Nanobody substitutions against a Streptomycetaceae SsgA family regulator

The starting design was a nanobody (VHH) of 118 residues that had no reliable modelled position on its target, an SsgA family sporulation and cell division regulator from Streptomycetaceae. All structures and binding outcomes here came from computation, and none was measured. Residues are numbered sequentially along each chain, not by an antibody scheme.

Target sequence: MDYRFYHYTTGVLRLPAPEGPVHVPTELRYSDADCLAVHMTFHVPGNPSVTWVFGWELLGEGTIHPAGEGDVRVAPAPDAPCDVDLLLRAPEGEVRVRYSARDLREFVGRVRAMSARSLSRMSQEADRELLDILEGA

Starting nanobody sequence: QVQLQESGGGLVQAGGSLRLSCAASGSIDNIVFTGWYRQAPGKEREFVAAIFVDGTTAYADSVKGRFTISRDNAKNTVYLQMNSLKPEDTAVYYCAVWKRGYDSTSYWGQGTQVTVSS

Structure prediction before any mutation:
């Protein structure tokens, strides 16, 4: 899959005391071939990298209010007004990773601009196809 | 596979400076980031700094403003400039790289000791 752009940030995985916070270098990828989704890869030290694919709008909505469904939830951090918590639910358990809201908004802003252009092209093509059907009939 | 060679560790007095180097060799294509981690005796390994393939950097809060990560692509070497060192910075410092691939993997150096005396 060819990605239009990559965005890099670092999240913080909160662990119960006495373990300290674990920094998680993170890659966010966007592709026109999967224009409604973000491919988000987490690098946890001592573990293989993990990639999650979900709707990129969740990240944007989550900077303002709790958002998400199923296995992915995103919400403003209650004790850190400039941060966002990402909750991931997997069969082996749930994890919470905290990111800079600004970093996520920068990514979402770029994707939203790209996605709006892609959706506009698709709508124009769908309208064109409908017009062709009606005129041919 | 990637081989990592750290250097530049040593003994330094508080307030001093050291520069660590991490030279990478072998199959160095598709590296997503290079990072520095450290482990003090009796503690878990912790993140210090990272530099991503696009030049973006990230730092642990405890080192922001004192440490600077940089890269020389011609030498395939990543540096950690450590200024205003404190006894709390005493640890073994490890270089690590993460490669993108179908089975994404990390590679680690052997570590270099940094000791900061007061």
């Amino acid at each position: 899959m060819d990605y239009r752009f990559y965005h890099y940030t670092t999240g913080v995985l909160r662990l119960p005391a006495p373990e300290g916070p674990v920094h998680v270098p993170t890659e966010l990828r966007y592709s026109d071939a999967d224009c409604l989704a973000v491919h988000m890869t987490f690098h946890v030290p001592g573990n293989p990298s993990v990639t999650w694919v979900f709707g990129w709008e969740l990240l944007g909505e989550g900077t303002i209010h709790p958002a998400g469904e199923g296995d992915v939830r995103v919400a403003p951090a209650p004790d850190a007004p400039c941060d966002v918590d990402l909750l991931l639910r997997a069969p082996e358990g749930e994890v919470r990773v905290r990111y800079s809201a600004r970093d996520l908004r920068e990514f979402v802003g770029r994707v939203r601009a790209m996605s709006a252009r892609s959706l506009s092209r698709m709508s124009q093509e769908a309208d064109r196809e409908l017009l062709d059907i009606l005129e041919g009939a | 596979q990637v081989q990592l060679q750290e250097s530049g560790g040593g003994l330094v007095q508080a307030g001093g400076s050291l520069r660590l180097s991490c030279a990478a060799s072998g199959s160095i294509d598709n590296i997503v980031f290079t990072g520095w981690y450290r482990q003090a005796p009796g503690k878990e390994r912790e993140f210090v700094a990272a530099i991503f393939v696009d030049g973006t950097t990230a730092y642990a809060d405890s080192v922001k403003g004192r440490f600077t990560i940089s890269r020389d692509n011609a030498k395939n070497t990543v540096y950690l400039q450590m200024n205003s060192l404190k006894p709390e910075d005493t640890a073994v410092y490890y270089c690590a790289v993460w490669k993108r691939g179908y089975d994404s993997t990390s590679y680690w150096g052997q570590g270099t000791q940094v000791t900061v005396s007061s």

Step 1 made the substitution R100I in the binder's CDR3, and predicted binding dropped. A long, positively charged side chain gave way to a branched hydrocarbon unable to form salt bridges or hydrogen bonds. Neither version settled on the target, so no contact explained the drop. The starting design remained the running best.

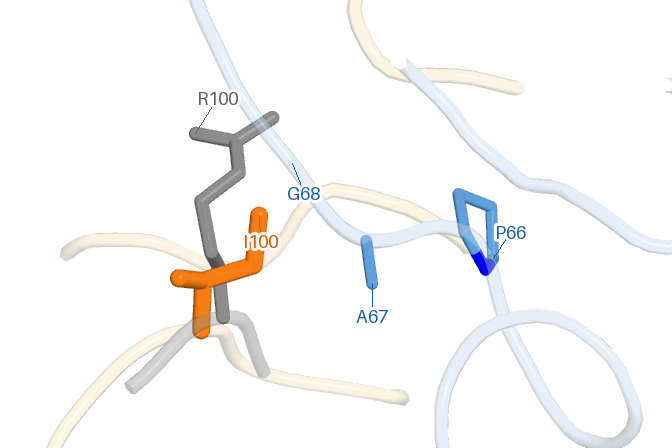
R100I near target Pro66, Ala67 and Gly68, with the old binder laid onto the new pose; in all close-ups the old side chain is gray, the new one orange and target residues blue. Throughout, dashed lines are the polar contacts of just the one model drawn; the discussion ignores those that don't recur across predictions.

In step 2, V32Y in CDR1 left the binder's predicted hold looser than that of the running best. Tyrosine needs much more room than valine and brings a polar hydroxyl, but without a dependable pose for either, crowding was only a guess. Val32 was kept.

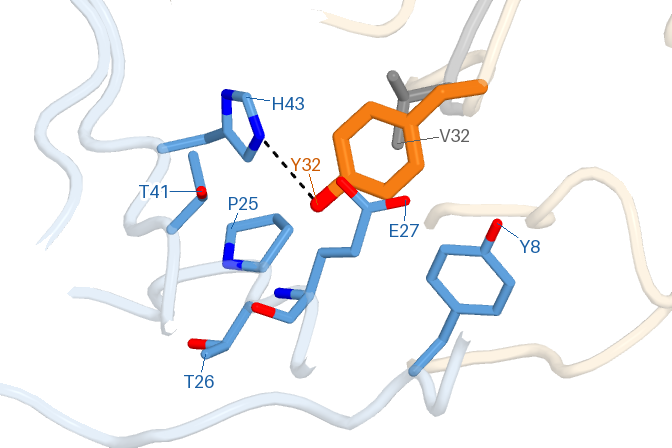
V32Y with target Tyr8, Pro25, Thr26, Glu27, Thr41 and His43.

The step 3 variant, combining V32T in CDR1 with D54E in CDR2, showed reduced predicted binding. Threonine kept valine's shape while adding polarity, and glutamate moved a negative charge one carbon farther out. The pose stayed uncertain, neither substitution could be blamed separately, and both were dropped.

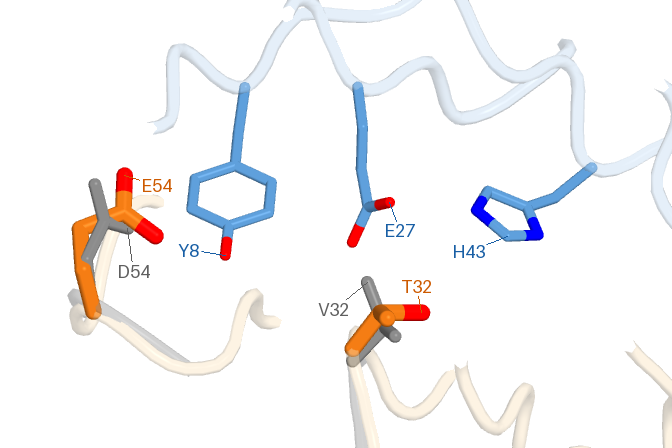
V32T and D54E with target Tyr8, Glu27 and His43.

Judged against the running best, the F52Q variant of step 4 had a looser predicted hold. This CDR2 substitution exchanged a flat, nonpolar ring for a flexible amide. No trustworthy contacts were available to account for the result, and Phe52 stayed.

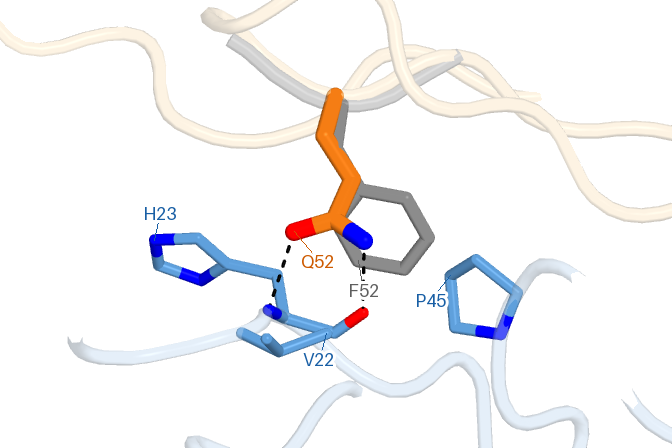
F52Q with target Val22, His23 and Pro45, the old binder laid onto the new pose.

The predicted effect of F52V in step 5 was negative. Valine preserved the nonpolar character that glutamine had lacked, which suggested that the ring's size or shape mattered too. The binder still had no settled position in which to check that idea.

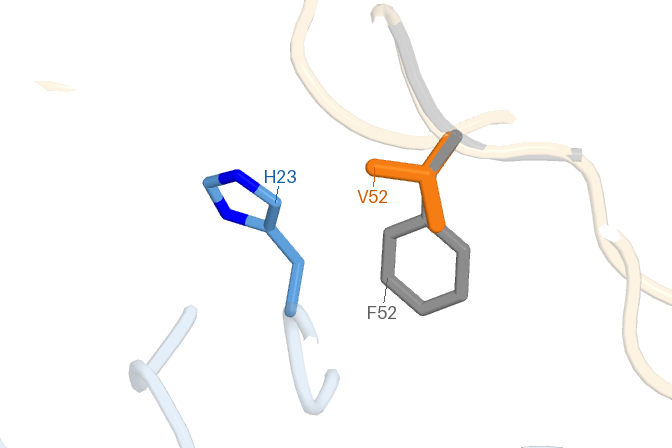
F52V with target His23, the old binder laid onto the new pose.

With T56R in step 6, the binder was predicted to bind more loosely. A small hydroxyl-bearing residue in CDR2 became long and positively charged. Placement was uncertain before and after, leaving the cause unknown, and Thr56 was retained.

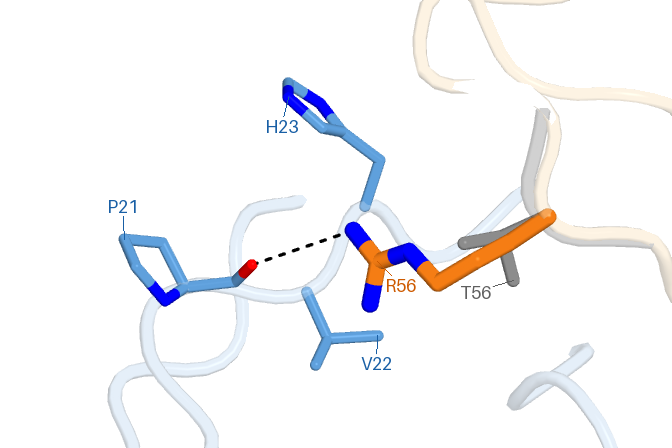
T56R with target Pro21, Val22 and His23, the old binder laid onto the new pose.

In step 7, given V53I in CDR2, computed binding fell. Isoleucine adds just one carbon to valine and keeps its branching. Even this conservative substitution was set aside, with no reliable interface to show why it lost.

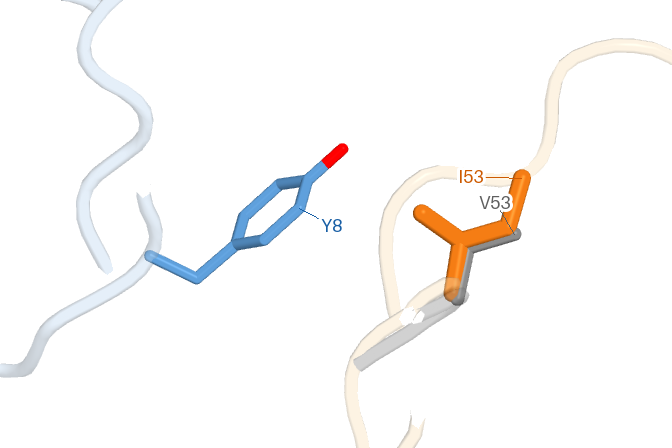
V53I with target Tyr8.

F33W, in step 8, loosened the modelled hold relative to the running best. This CDR1 position remained aromatic but gained a broader ring system with a hydrogen-bond donor. The extra surface produced no settled pose, and Phe33 was kept.

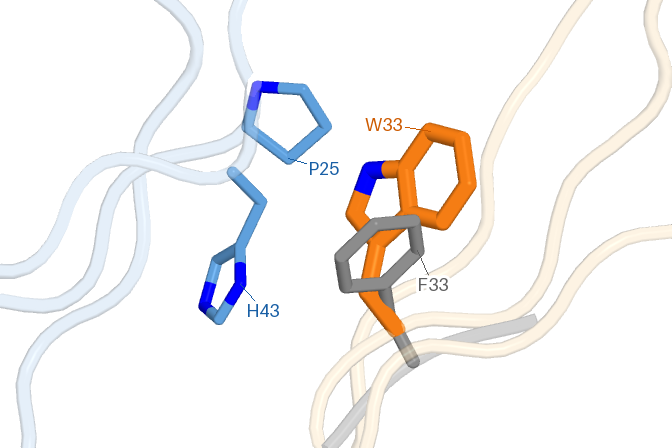
F33W with target Pro25 and His43.

The V53M variant of step 9 showed weaker predicted binding. Methionine is longer and more pliable than valine, so two differently shaped enlargements had now done worse here. A preference for a compact residue was plausible, though the uncertain poses could not confirm it.

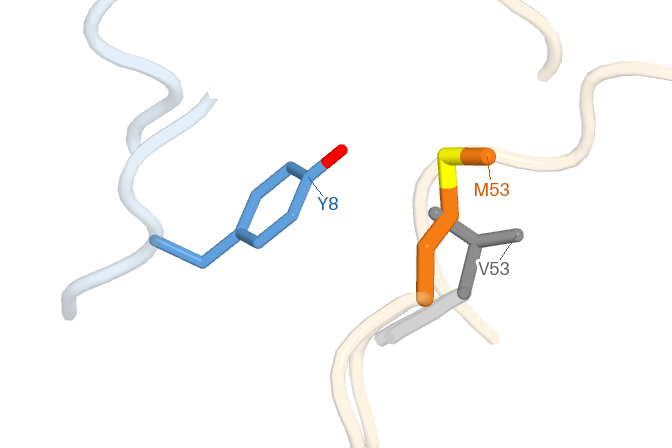
V53M with target Tyr8.

Against the running best, the F33L variant of step 10 had a looser computed hold. Leucine is nonpolar but smaller than phenylalanine and not flat. Since tryptophan had also lost, phenylalanine's dimensions may have suited the position, although there were no dependable contacts to compare. The starting design was still the running best.

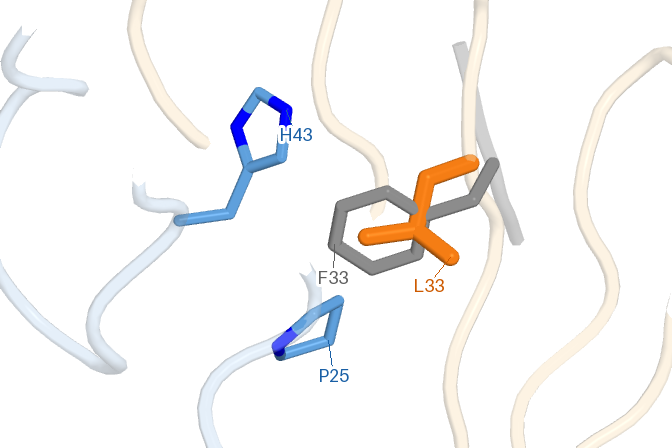
F33L with target Pro25 and His43.

The effect of W98S in CDR3, in step 11, was positive for predicted binding. With Trp98 the binder had lacked a defined position, whereas with Ser98 it took one up, and the serine formed a hydrogen bond to target His43. A small hydroxyl is a good partner for a histidine ring nitrogen. Removing the bulky indole may also have let the binder approach more closely, and the two explanations could not be separated. This variant became the running best.

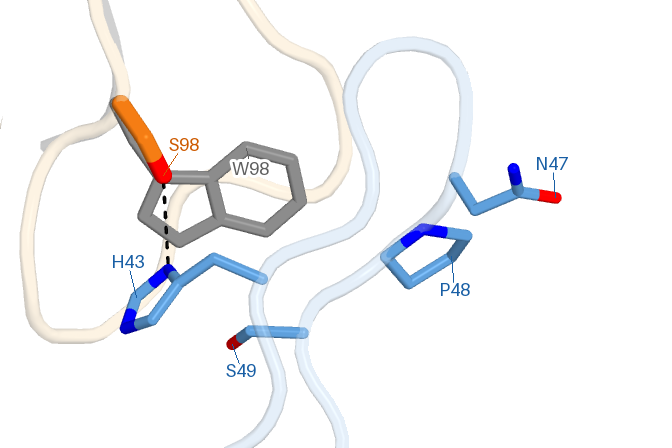
W98S with target His43, Asn47, Pro48 and Ser49.

Once Y59W in CDR2 and S106F in CDR3 were introduced together in step 12, the binder was predicted to bind far more loosely. In the running best, Tyr59 only grazed target His23, while Ser106 lay against Pro45 in a target loop. With both enlarged, the binder lost its defined pose. A phenyl ring might not have fitted where serine sat against the loop, but the tryptophan could also have been responsible. Neither was carried forward.

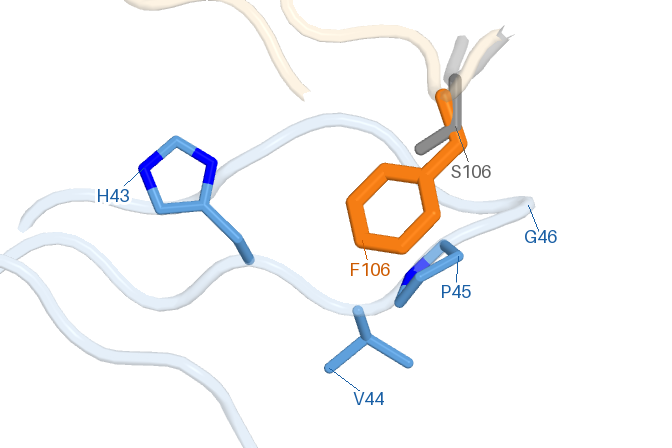
S106F with target His43, Val44, Pro45 and Gly46, the variant laid onto the earlier design's pose.

In step 13, given F52L in CDR2, predicted binding dropped sharply. Phe52 had rested on Tyr8, Thr9 and Pro25 in the target's strands, and with leucine the binder could no longer be placed reliably. An aromatic face packs well against tyrosine and proline rings. Glutamine, valine and leucine had all done worse, so the likely requirement was a broad, flat side chain, with hydrophobicity alone being insufficient. Phe52 stayed.

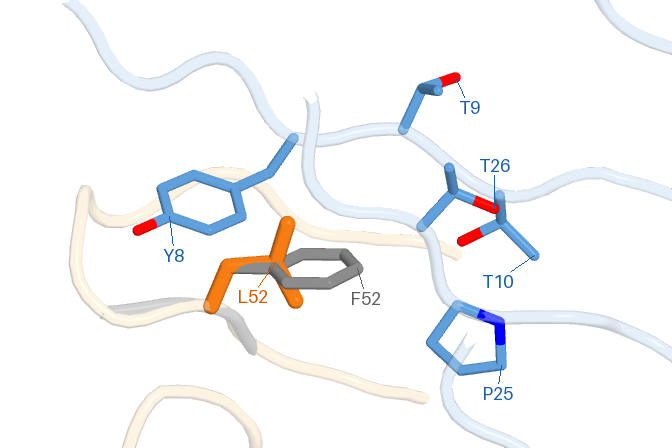
F52L with target Tyr8, Thr9, Thr10, Pro25 and Thr26, the variant laid onto the earlier design's pose.

S104D in CDR3, in step 14, left the predicted hold much tighter than that of the running best. Ser104 had only brushed target Pro48, and Asp104 made no consistent contact with the target, so the contacts did not explain this large gain. Aspartate may have influenced the shape or charge balance of CDR3. The variant, carrying W98S and S104D, became the running best.

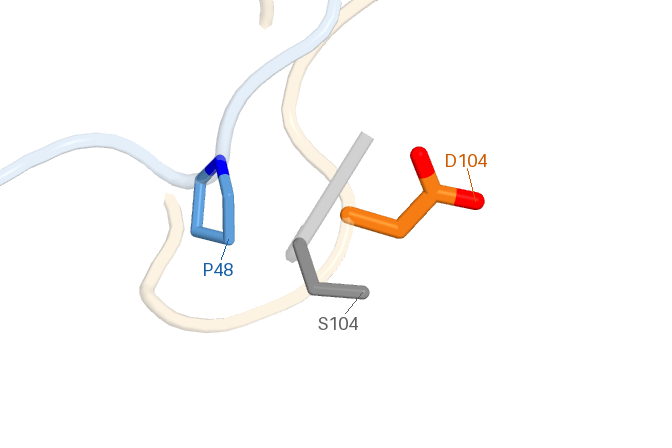
S104D with target Pro48.

The step 15 variant, pairing Y102D with D103P in CDR3, showed improved predicted binding. Neither position touched the target consistently before or after, which suggested an indirect effect. The pair removed an aromatic ring, shifted a negative charge by one position and added a proline, which restricts the backbone and may have steadied the loop. Neither substitution was tried alone, so the credit belonged to the pair, and both were kept.

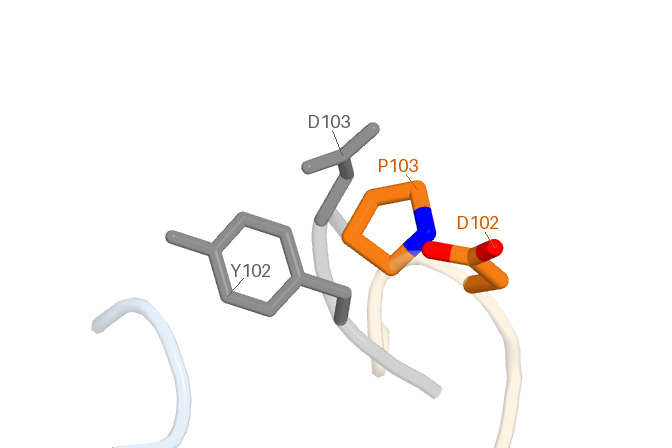
Y102D and D103P, with the old binder laid onto the new pose and no target residue close enough to draw.

The best design overall carried W98S, Y102D, D103P and S104D, all in CDR3. It was predicted to bind far better than the start, and its interface was modelled with confidence.

Final nanobody sequence: QVQLQESGGGLVQAGGSLRLSCAASGSIDNIVFTGWYRQAPGKEREFVAAIFVDGTTAYADSVKGRFTISRDNAKNTVYLQMNSLKPEDTAVYYCAVSKRGDPDTSYWGQGTQVTVSS

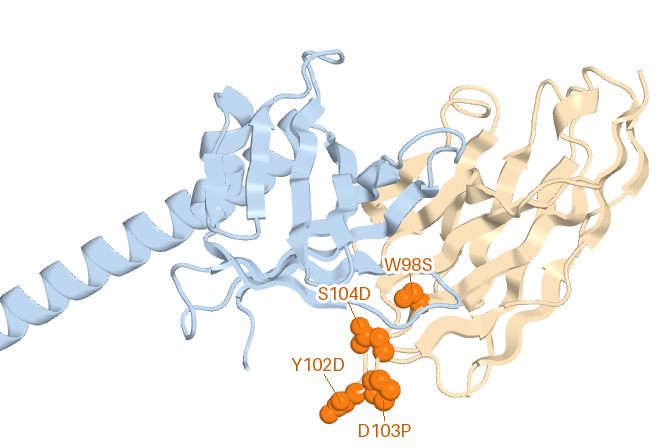
The whole final complex, with the target pale blue, the binder pale orange and the side chains that differ from the start as orange spheres.

On the target's strands, the predictions favored nonpolar packing around Tyr8, Pro25 and His43. In the final model, binder Phe52 covered Tyr8, Thr9 and Pro25, Phe33 met Pro25, His43 and Pro45, and Val32 touched Tyr8 and His43. Binder Val53 and Asp54 also lay against Tyr8, and framework Phe47 against His23. Binder Arg100 packed on Tyr6, hydrogen-bonded to Tyr8 and formed a salt bridge with Glu27, although it sat near the like charge of target Arg29.

At the target's loop, Pro45 was surrounded by binder Phe33, Tyr37, Ala96, Ser106 and Trp108. Short polar side chains supplied the hydrogen bonds there, from Ser106 to the backbone of target Gly46 and from Asp104 to target Ser49. The Asp104 bond had not been a steady feature when that substitution was introduced, and the earlier bond from Ser98 to His43 was not among the final contacts, so neither was a secure explanation for a gain.

Overall, the predictions favored phenylalanine at binder positions 33 and 52, compact valines at 32 and 53, arginine at 100, a small residue at 98 and aspartate at 104, with Asp102 and Pro103 as a pair. They most clearly disfavored losing the ring at 52 and enlarging 59 and 106 together. They also went against tryptophan at 98, arginine at 56, isoleucine at 100, resizing 33, and enlarging 32 or 53, though the comparisons at 32, 33, 53, 56 and 100 were made without a settled pose and were weaker guides to the interface.